The target is a Siphovirus-type tail component C-terminal domain-containing protein from Veillonella seminalis: MEVTKAPMVVHNLGSVDTPMTFRLIPKKEMPAVTIWHEEMKKHMKLSDALLIAPRMAMVNTKEGTVWRDEANSINTFSGQFLSAVPGKNTFFYTGGAGRIEISFTNRWFL

The starting antibody Fv, numbered sequentially along each chain: VH: EVQLVESGGGLVQPGGSLRLSCAASGFTVSSLYMHWVRQSPGKGLEWVARIYLSYGSTRYADSVKGRFTISADTSKNTAYLQMNSLRAEDTAIYYCSRVNLPDNPGMDYWGQGTLVTVSS VL: DIQMTQSPILLSASVGDRVTITCRASQDISDNLAWYQQRTNGSPRLLIYSASNLQSGVPSRFSGSRSGTDFTLTISSLQPEDIADYYCQQSEDSPKTFGAGTKVEIK

The predicted pose of the binder on its target:
Amino acid sequence: MEVTKAPMVVHNLGSVDTPMTFRLIPKKEMPAVTIWHEEMKKHMKLSDALLIAPRMAMVNTKEGTVWRDEANSINTFSGQFLSAVPGKNTFFYTGGAGRIEISFTNRWFL
Amino acid sequence: EVQLVESGGGLVQPGGSLRLSCAASGFTVSSLYMHWVRQSPGKGLEWVARIYLSYGSTRYADSVKGRFTISADTSKNTAYLQMNSLRAEDTAIYYCSRVNLPDNPGMDYWGQGTLVTVSS
Amino acid sequence: DIQMTQSPILLSASVGDRVTITCRASQDISDNLAWYQQRTNGSPRLLIYSASNLQSGVPSRFSGSRSGTDFTLTISSLQPEDIADYYCQQSEDSPKTFGAGTKVEIK
Repeated sequence: MEVTKAPMVVHNLGSVDTPMTFRLIPKKEMPAVTIWHEEMKKHMKLSDALLIAPRMAMVNTKEGTVWRDEANSINTFSGQFLSAVPGKNTFFYTGGAGRIEISFTNRWFL
Repeated sequence: EVQLVESGGGLVQPGGSLRLSCAASGFTVSSLYMHWVRQSPGKGLEWVARIYLSYGSTRYADSVKGRFTISADTSKNTAYLQMNSLRAEDTAIYYCSRVNLPDNPGMDYWGQGTLVTVSS
Repeated sequence: DIQMTQSPILLSASVGDRVTITCRASQDISDNLAWYQQRTNGSPRLLIYSASNLQSGVPSRFSGSRSGTDFTLTISSLQPEDIADYYCQQSEDSPKTFGAGTKVEIK
């Protein structure tokens, strides 16, 4: 699932919070990206002057990792690793033209 | 079991072309970084190219840009290196390898290598 | 490009010796460094990733460390099967670059 610069709404059809993967794909650069989760009132921030096209960053909130291409760039991260809560999830981002792609798997409380 | 097997090496004249193949088993090439690395007595180990097929993202060493093309065919689970306008300095053993992020940023599996000789 | 300066080029030691090999990066690469072993007629084999993490299946006598831009591979007690060439490799930026290698041999 891809996220553009406009707000994106995704639905977790499961019954529990699930971790997510975010791919940050700059058009030119994304040196200070903030991703806001409206329902949680929490954010993630990547401060990386090297996040310049054609490089991309991947944030894995299950493992708590950040990679700029094949370089470990966890030192660029601040805020909280975001999850998709059950129901509606609304994301905004700032910090550069480009694309943010989101993926997650529904999970169920038993 | 994860395996990588290179093929397609051989003797070629300067200016000629070869296509190397890297057949993968035990994983799908579409979800990882696939790399070509070559080794010669004069230059040691030299990174050549990589592909991350999920976004069609490719990168090349300056020494091969415009002459070499890395690609992959997911239906055959195989990565390729098309080498055109070959030069004597391209003579090397060519290895393919993978990087599986976020698990491991190292090249954790390598093929056996295939020899490319560009004779003058 | 990031240059990796590896030393020594040749290392002769006895079985049981503690062996150290160093690489220096030409700029900060954080922990984005790997170590590889290559035996005669073999392919490179990953030993250490992220500067200090031991790859699965690699004997615990191998270890890696970092001090700034200086990286060290240590073999705590050299074994006959450790006769090989050893290479460092940075993954901070493209092109990925390798050290020139260290040949380890038994006296």

Nothing here is measured in a lab; every structure and outcome is a computed prediction.

## Mutant 1

We change heavy-chain Tyr52 to Asn and Pro105 to Arg. Tyr52 hydrogen-bonds to target Arg23 and lies against Met56, while Pro105 rests on target Trp67. This binder is predicted to engage far less tightly than its parent, the starting design, and has no reliable pose. Both replacements remove nonpolar packing surface, so either could be responsible. Only a predicted improvement displaces the parent.

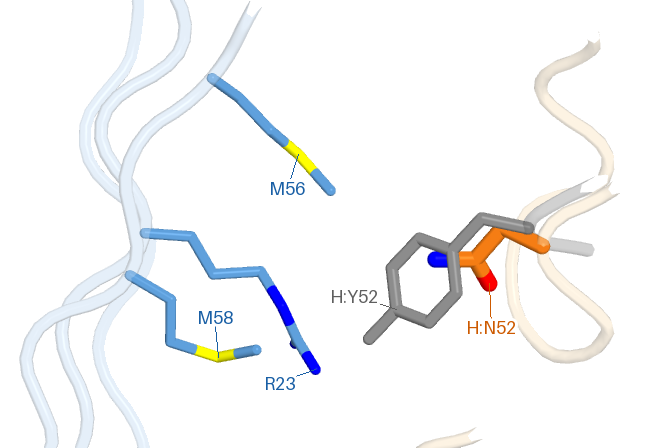
Heavy-chain Tyr52 to Asn, overlaid on the parent's pose, with the old side chain gray, the new orange, and target Arg23, Met56 and Met58 blue. Dashes in these pictures mark polar contacts in a single prediction; the discussion ignores those that don't recur across predictions.

## Mutant 2

Heavy-chain His35 hydrogen-bonds to target Glu70; heavy-chain Tyr55 covers target Arg23, Ile25, Met56 and Glu101, hydrogen-bonding to the last. If we replace both with Asn, we expect looser binding. The pose becomes uncertain, perhaps because Asn keeps hydrogen-bonding groups but lacks either ring's reach.

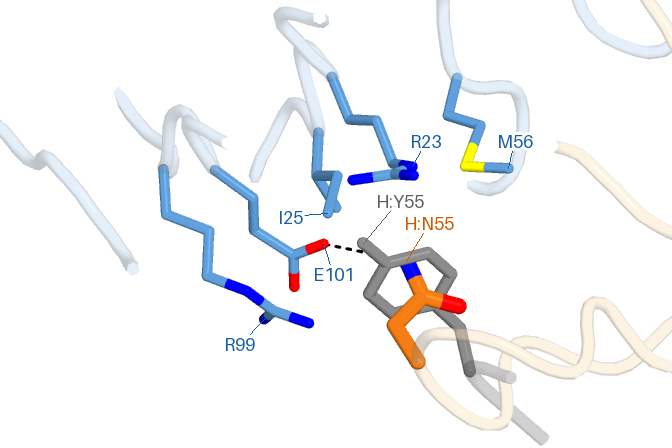
Heavy-chain Tyr55 to Asn, near target Arg23, Ile25, Met56 and Glu101.

## Mutant 3

Next come heavy-chain Tyr33 to Leu and light-chain Asn32 to Met. Tyr33 leans on target Glu70; Asn32 touches target Ala71 and Asn72, hydrogen-bonding to the latter's backbone. Predicted binding badly underperforms the parent, with no settled arrangement. Losing the ring or the amide could each explain it.

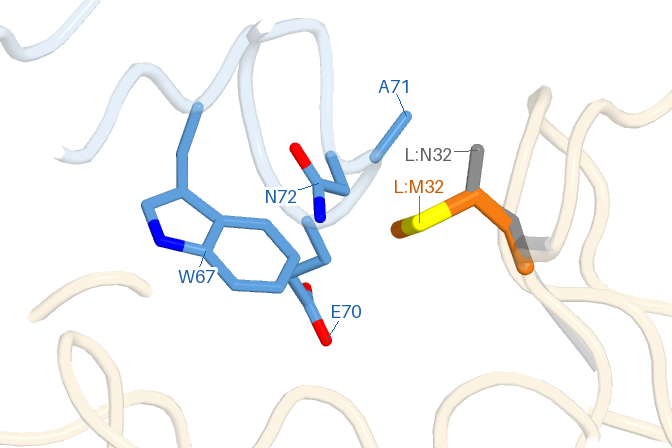
Light-chain Asn32 to Met, overlaid near target Ala71 and Asn72.

## Mutant 4

We combine heavy-chain Arg59 to Lys with light-chain Ser91 to Asn and Asp93 to Arg. Arg59 pairs with target Asp69, close to Arg55; Ser91 grazes target Glu70 and Ala71; Asp93 salt-bridges to target Arg55. Honestly, the prediction looks like a big step backward. The complex is poorly defined, and turning Asp93's attraction into repulsion is one plausible cause.

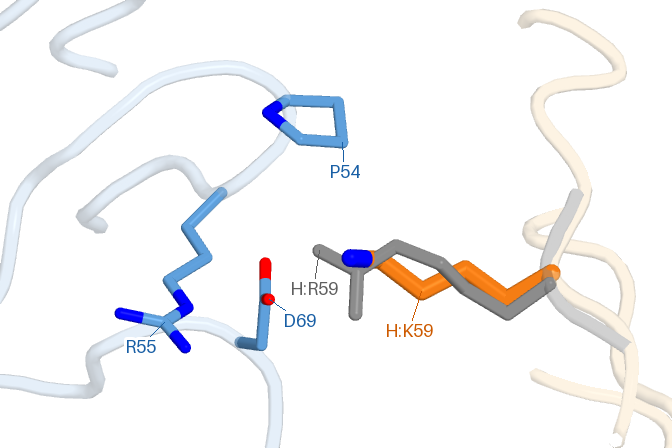
Heavy-chain Arg59 to Lys, overlaid near target Pro54, Arg55 and Asp69.

## Mutant 5

Heavy-chain Pro102, against target Thr65, goes to Tyr, and light-chain Asn32, on target Ala71 and Asn72, goes to Ser. The binder is predicted to hold much less tightly than the parent and cannot be placed reliably. Ser may be too short for the backbone hydrogen bond, or Tyr may disturb the CDR-H3 loop.

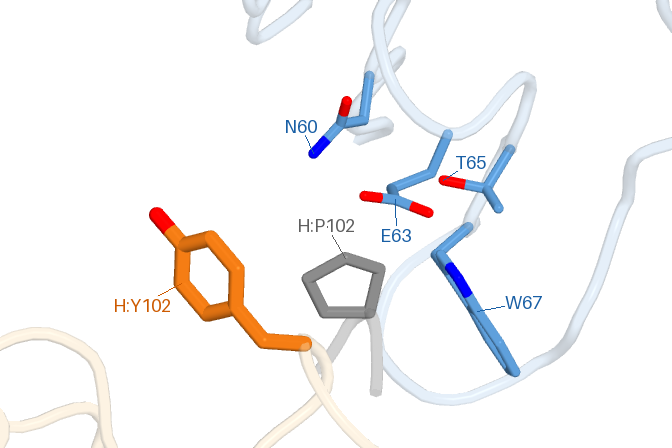
Heavy-chain Pro102 to Tyr, overlaid near target Asn60, Glu63 and Thr65.

## Mutant 6

Neither light-chain Ser30 nor Ser94 consistently touches the target. If we introduce Ser30 to Gly and Ser94 to Tyr, we expect tighter binding, and this becomes the parent. Tyr94 lies against target Asp69 and Glu70 and hydrogen-bonds to Glu70. Its length and hydroxyl probably let it reach these acids, although Gly30, still without steady contact, could contribute indirectly.

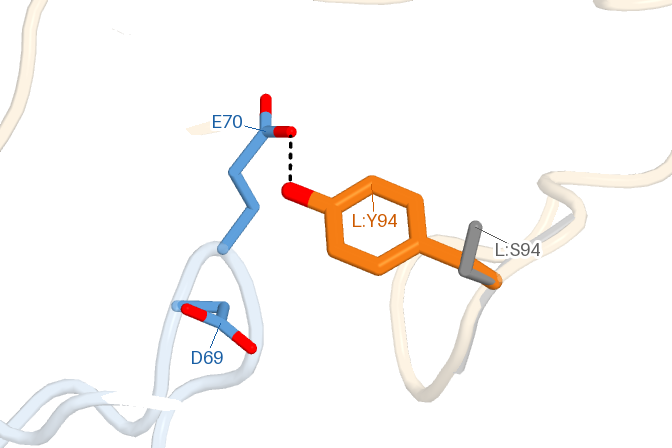
Light-chain Ser94 to Tyr, beside target Asp69 and Glu70.

## Mutant 7

We try heavy-chain Arg59 to Ile and Pro105 to Thr. Arg59 now rests on target Pro54 while pairing with Asp69, and Pro105 sits on target Trp67. Modelled binding falls far below the parent's, without a convincing pose. Ile cannot form a salt bridge, and Thr may suit the tryptophan face less well than proline's ring.

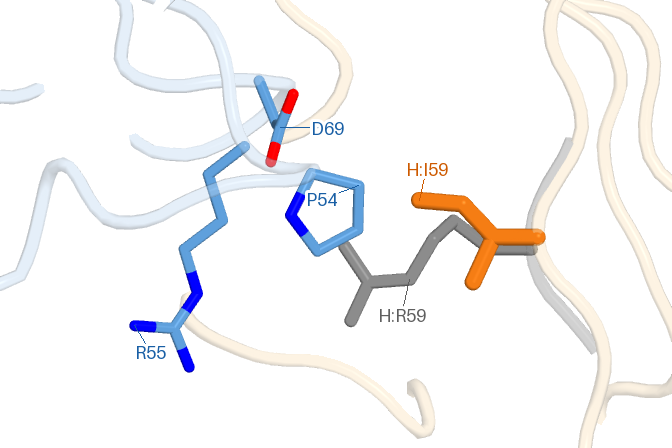
Heavy-chain Arg59 to Ile, overlaid near target Pro54, Arg55 and Asp69.

## Mutant 8

Light-chain Ser91, brushing target Glu70 and Ala71, becomes Met; light-chain Lys96, packed against and salt-bridged to Glu70, becomes Tyr. This looks like a major predicted setback. No dependable pose emerges, possibly because Glu70 loses its countercharge while bulkier neighbours crowd it.

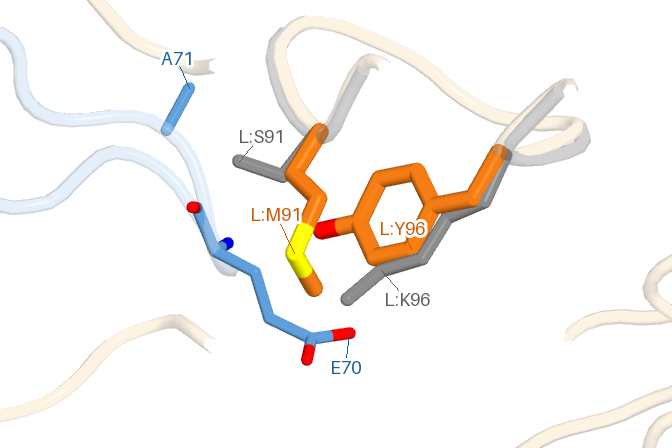
Light-chain Lys96 to Tyr and Ser91 to Met, overlaid near target Glu70 and Ala71.

## Mutant 9

Here we make heavy-chain Leu101 to Arg and Pro102 to Leu. Leu101 spans target Trp67 and Glu70, and Pro102 meets target Thr65. The binder is predicted to engage far more weakly than the parent, its placement unclear. A charge may fit this packing site poorly, or the loop may lose useful rigidity.

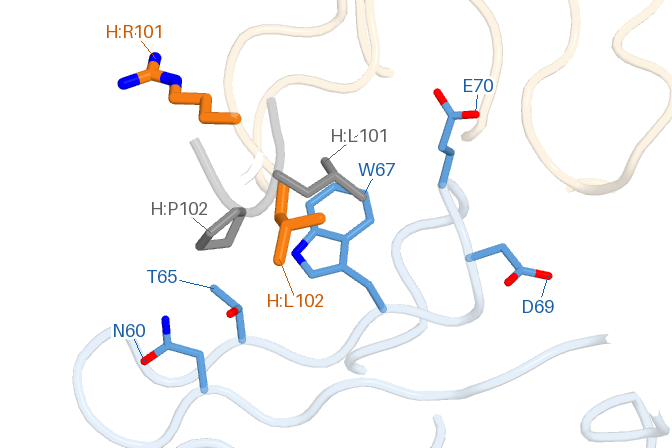
Heavy-chain Leu101 to Arg and Pro102 to Leu, near target Thr65, Trp67 and Glu70.

## Mutant 10

Heavy-chain Arg50 salt-bridges to target Asp69, heavy-chain Pro105 contacts target Trp67, and light-chain Ser91 skims target Glu70 and Ala71. If we introduce Arg50 to Phe, Pro105 to Val and Ser91 to Met, we expect much looser binding. With no trustworthy pose, the lost charge pair, altered loop and added bulk all remain suspects.

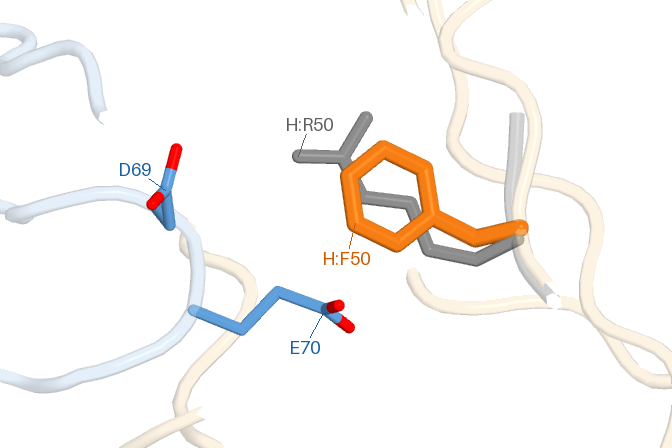
Heavy-chain Arg50 to Phe, overlaid near target Asp69 and Glu70.

## Mutant 11

We change light-chain Ser91, at the edge of target Glu70 and Ala71, to Tyr, and light-chain Tyr94, on target Asp69 and Glu70, to Arg. Predicted binding trails the parent by far, and the docking is uncertain. Arg complements acids in principle, but may not substitute for the ring; alternatively, Tyr91 may not fit.

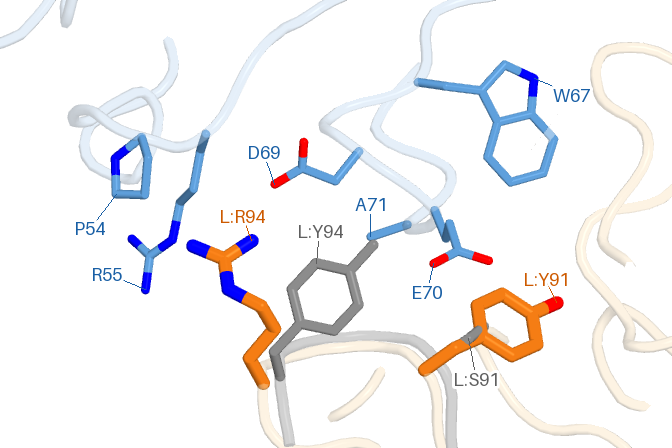
Light-chain Ser91 to Tyr and Tyr94 to Arg, overlaid near target Asp69, Glu70 and Ala71.

## Mutant 12

Heavy-chain Tyr52, on target Arg23 and Met56, becomes Phe, and light-chain Asn32, on target Ala71 and Asn72, becomes His. Frankly, the computed result is a large step back, with no secure pose. Phe removes only a hydroxyl, so I suspect His disrupts the backbone hydrogen bond, though neither replacement is tested alone.

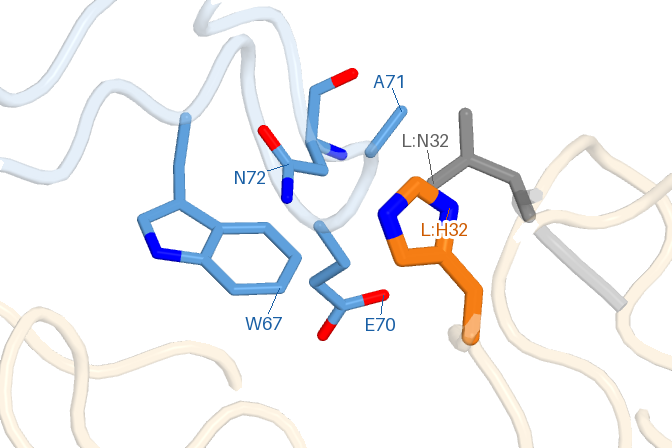
Light-chain Asn32 to His, near target Ala71 and Asn72.

## Mutant 13

We combine heavy-chain Val99 to Arg and Pro102 to Leu with light-chain Lys96 to Arg. Val99 and Lys96 flank target Glu70, Lys96 through a salt bridge; Pro102 touches target Thr65. The binder is predicted to grip much less tightly than the parent, and its position is unresolved. Two arginines may overfill the space around Glu70, and the proline loss could also matter.

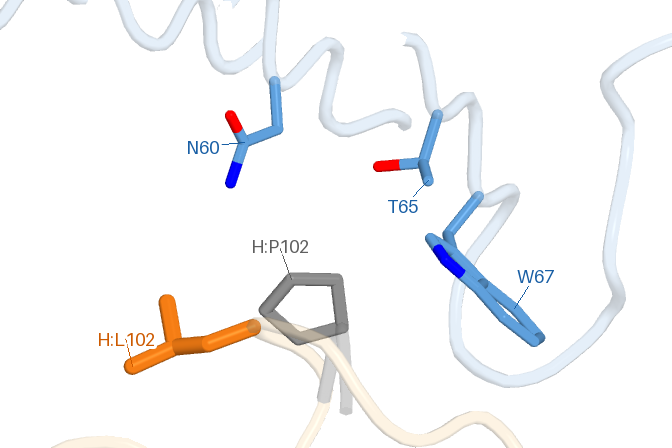
Heavy-chain Pro102 to Leu, near target Asn60, Thr65 and Trp67.

## Mutant 14

Heavy-chain Leu101 lies on target Trp67 and Glu70, and light-chain Asn32 holds the target's Asn72 backbone. With Leu101 to Lys and Asn32 to His, we expect far looser binding. No clear pose survives. Each replacement echoes an earlier loss, so either the new charge or the missing amide could be the cause.

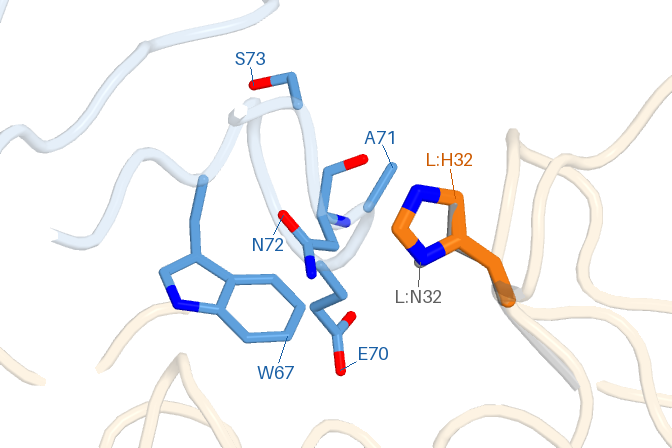
Light-chain Asn32 to His, overlaid near target Glu70, Ala71 and Asn72.

## Mutant 15

We make heavy-chain Tyr52 to Leu and Asp103 to Val. Tyr52 contacts target Arg23 and Met56, while Asp103 has no lasting partner. Predicted binding outperforms the parent, and we carry both replacements forward.

Leu52 keeps the Met56 packing but loses the Arg23 hydrogen bond, which is evidently dispensable here. Val103 makes no steady contact, and heavy-chain Arg50 loses its bridge to target Asp69. The contacts do not explain the gain; removing a negative charge from a loop near an acidic patch might help.

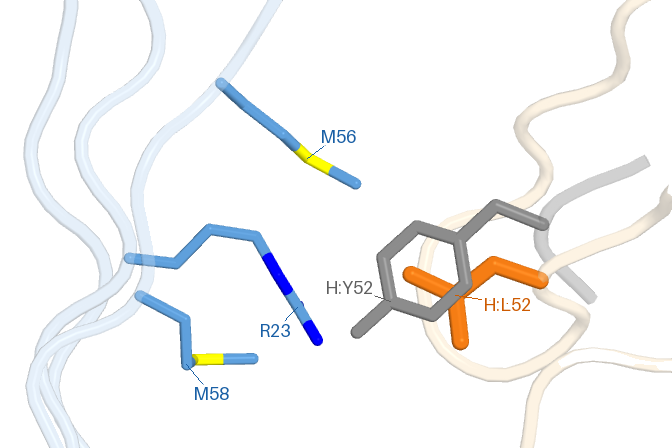
Heavy-chain Tyr52 to Leu, near target Arg23, Met56 and Met58.

## Mutant 16

Next are heavy-chain Leu53 to Pro and Ser57 to Asp, with light-chain Glu92 to Gln. Leu53 has no steady contact, Ser57 grazes target Met56, and Glu92 salt-bridges to target Arg68. Honestly, the prediction looks like an improvement, and this mutant becomes the parent.

Asp57 pairs with target Arg23, Pro53 stays out of contact, and Gln92 only brushes target Leu50, Arg68 and Ala71. In the heavy chain, Arg50 regains target Asp69, Tyr33 picks up target Met56, and Tyr55 shifts from target Ile25 and Met56 to Met58. The new salt bridge and repacking plausibly outweigh the lost bridge, but the replacements share the credit.

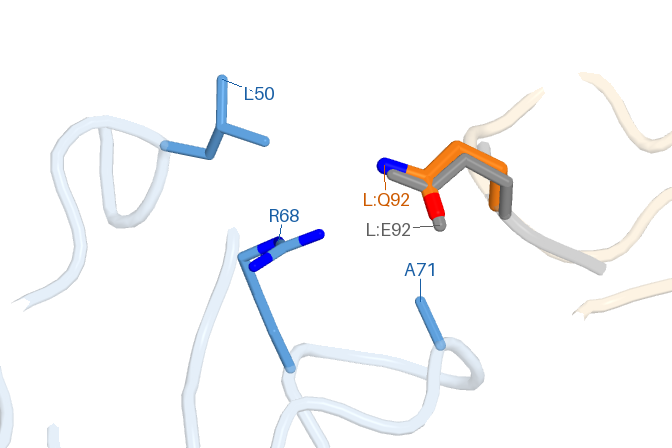
Light-chain Glu92 to Gln, near target Leu50, Arg68 and Ala71.

## Mutant 17

We change heavy-chain Tyr33, on target Met56 and Glu70, to Phe, and heavy-chain Pro102, on target Asn60, Glu63 and Thr65, to Arg. The binder is predicted to engage about as tightly as the parent, which stays.

Phe33 keeps both contacts, suggesting the hydroxyl is unnecessary. Arg102 salt-bridges to target Glu63 but approaches the like-charged Lys62. Heavy-chain Leu52 gains packing on target Met56, while target Glu70 loses heavy-chain Leu101's packing and a backbone hydrogen bond from light-chain Ser91. These changes probably cancel.

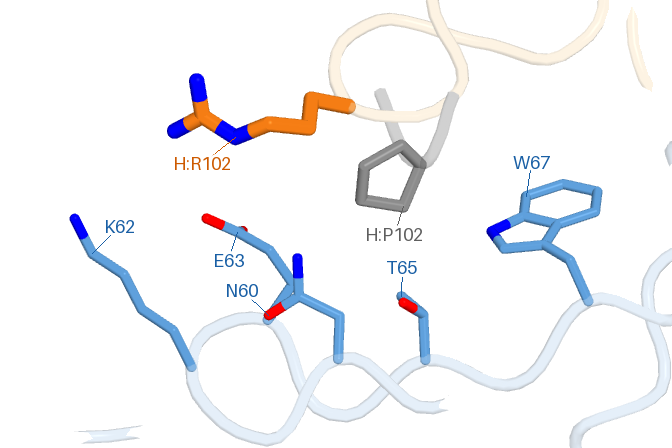
Heavy-chain Pro102 to Arg, near target Lys62, Glu63 and Thr65.

## What the target wants

Mutant 16 is the best overall, with a confidently modelled interface and far better predicted binding than the start. It carries heavy-chain Leu52, Pro53, Asp57 and Val103, and light-chain Gly30, Gln92 and Tyr94.

Its sequence is: VH: EVQLVESGGGLVQPGGSLRLSCAASGFTVSSLYMHWVRQSPGKGLEWVARILPSYGDTRYADSVKGRFTISADTSKNTAYLQMNSLRAEDTAIYYCSRVNLPVNPGMDYWGQGTLVTVSS VL: DIQMTQSPILLSASVGDRVTITCRASQDIGDNLAWYQQRTNGSPRLLIYSASNLQSGVPSRFSGSRSGTDFTLTISSLQPEDIADYYCQQSQDYPKTFGAGTKVEIK

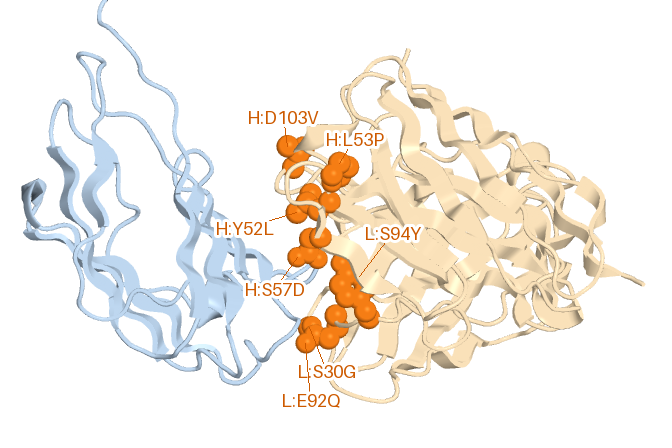
The final complex, target pale blue and binder pale orange, with side chains that differ from the start as orange spheres.

The predictions favor enclosing the target's acidic Asp69–Glu70 loop. Heavy-chain Arg50 and Arg59 neutralize Asp69. Glu70 takes a charge from light-chain Lys96, hydrogen bonds from heavy-chain His35 and light-chain Tyr94, and a backbone bond from a small light-chain Ser91. Nearby, light-chain Asn32 supplies an amide for the target's Asn72 backbone.

Around that centre, they favor heavy-chain Leu101 and Pro105 against target Trp67, and aromatic rings at heavy-chain 33 and 55 against target Met56 and Met58. Acids at heavy-chain 57 and light-chain 93 complement target Arg23 and Arg55. Heavy-chain 102 can be Pro or, alongside Phe33, Arg.

They argue against enlarging light-chain 91, replacing light-chain Asn32, putting a positive charge at heavy-chain 101, or disturbing the established partners of target Asp69 and Glu70, even conservatively. Because every replacement came with others, these are patterns rather than isolated effects.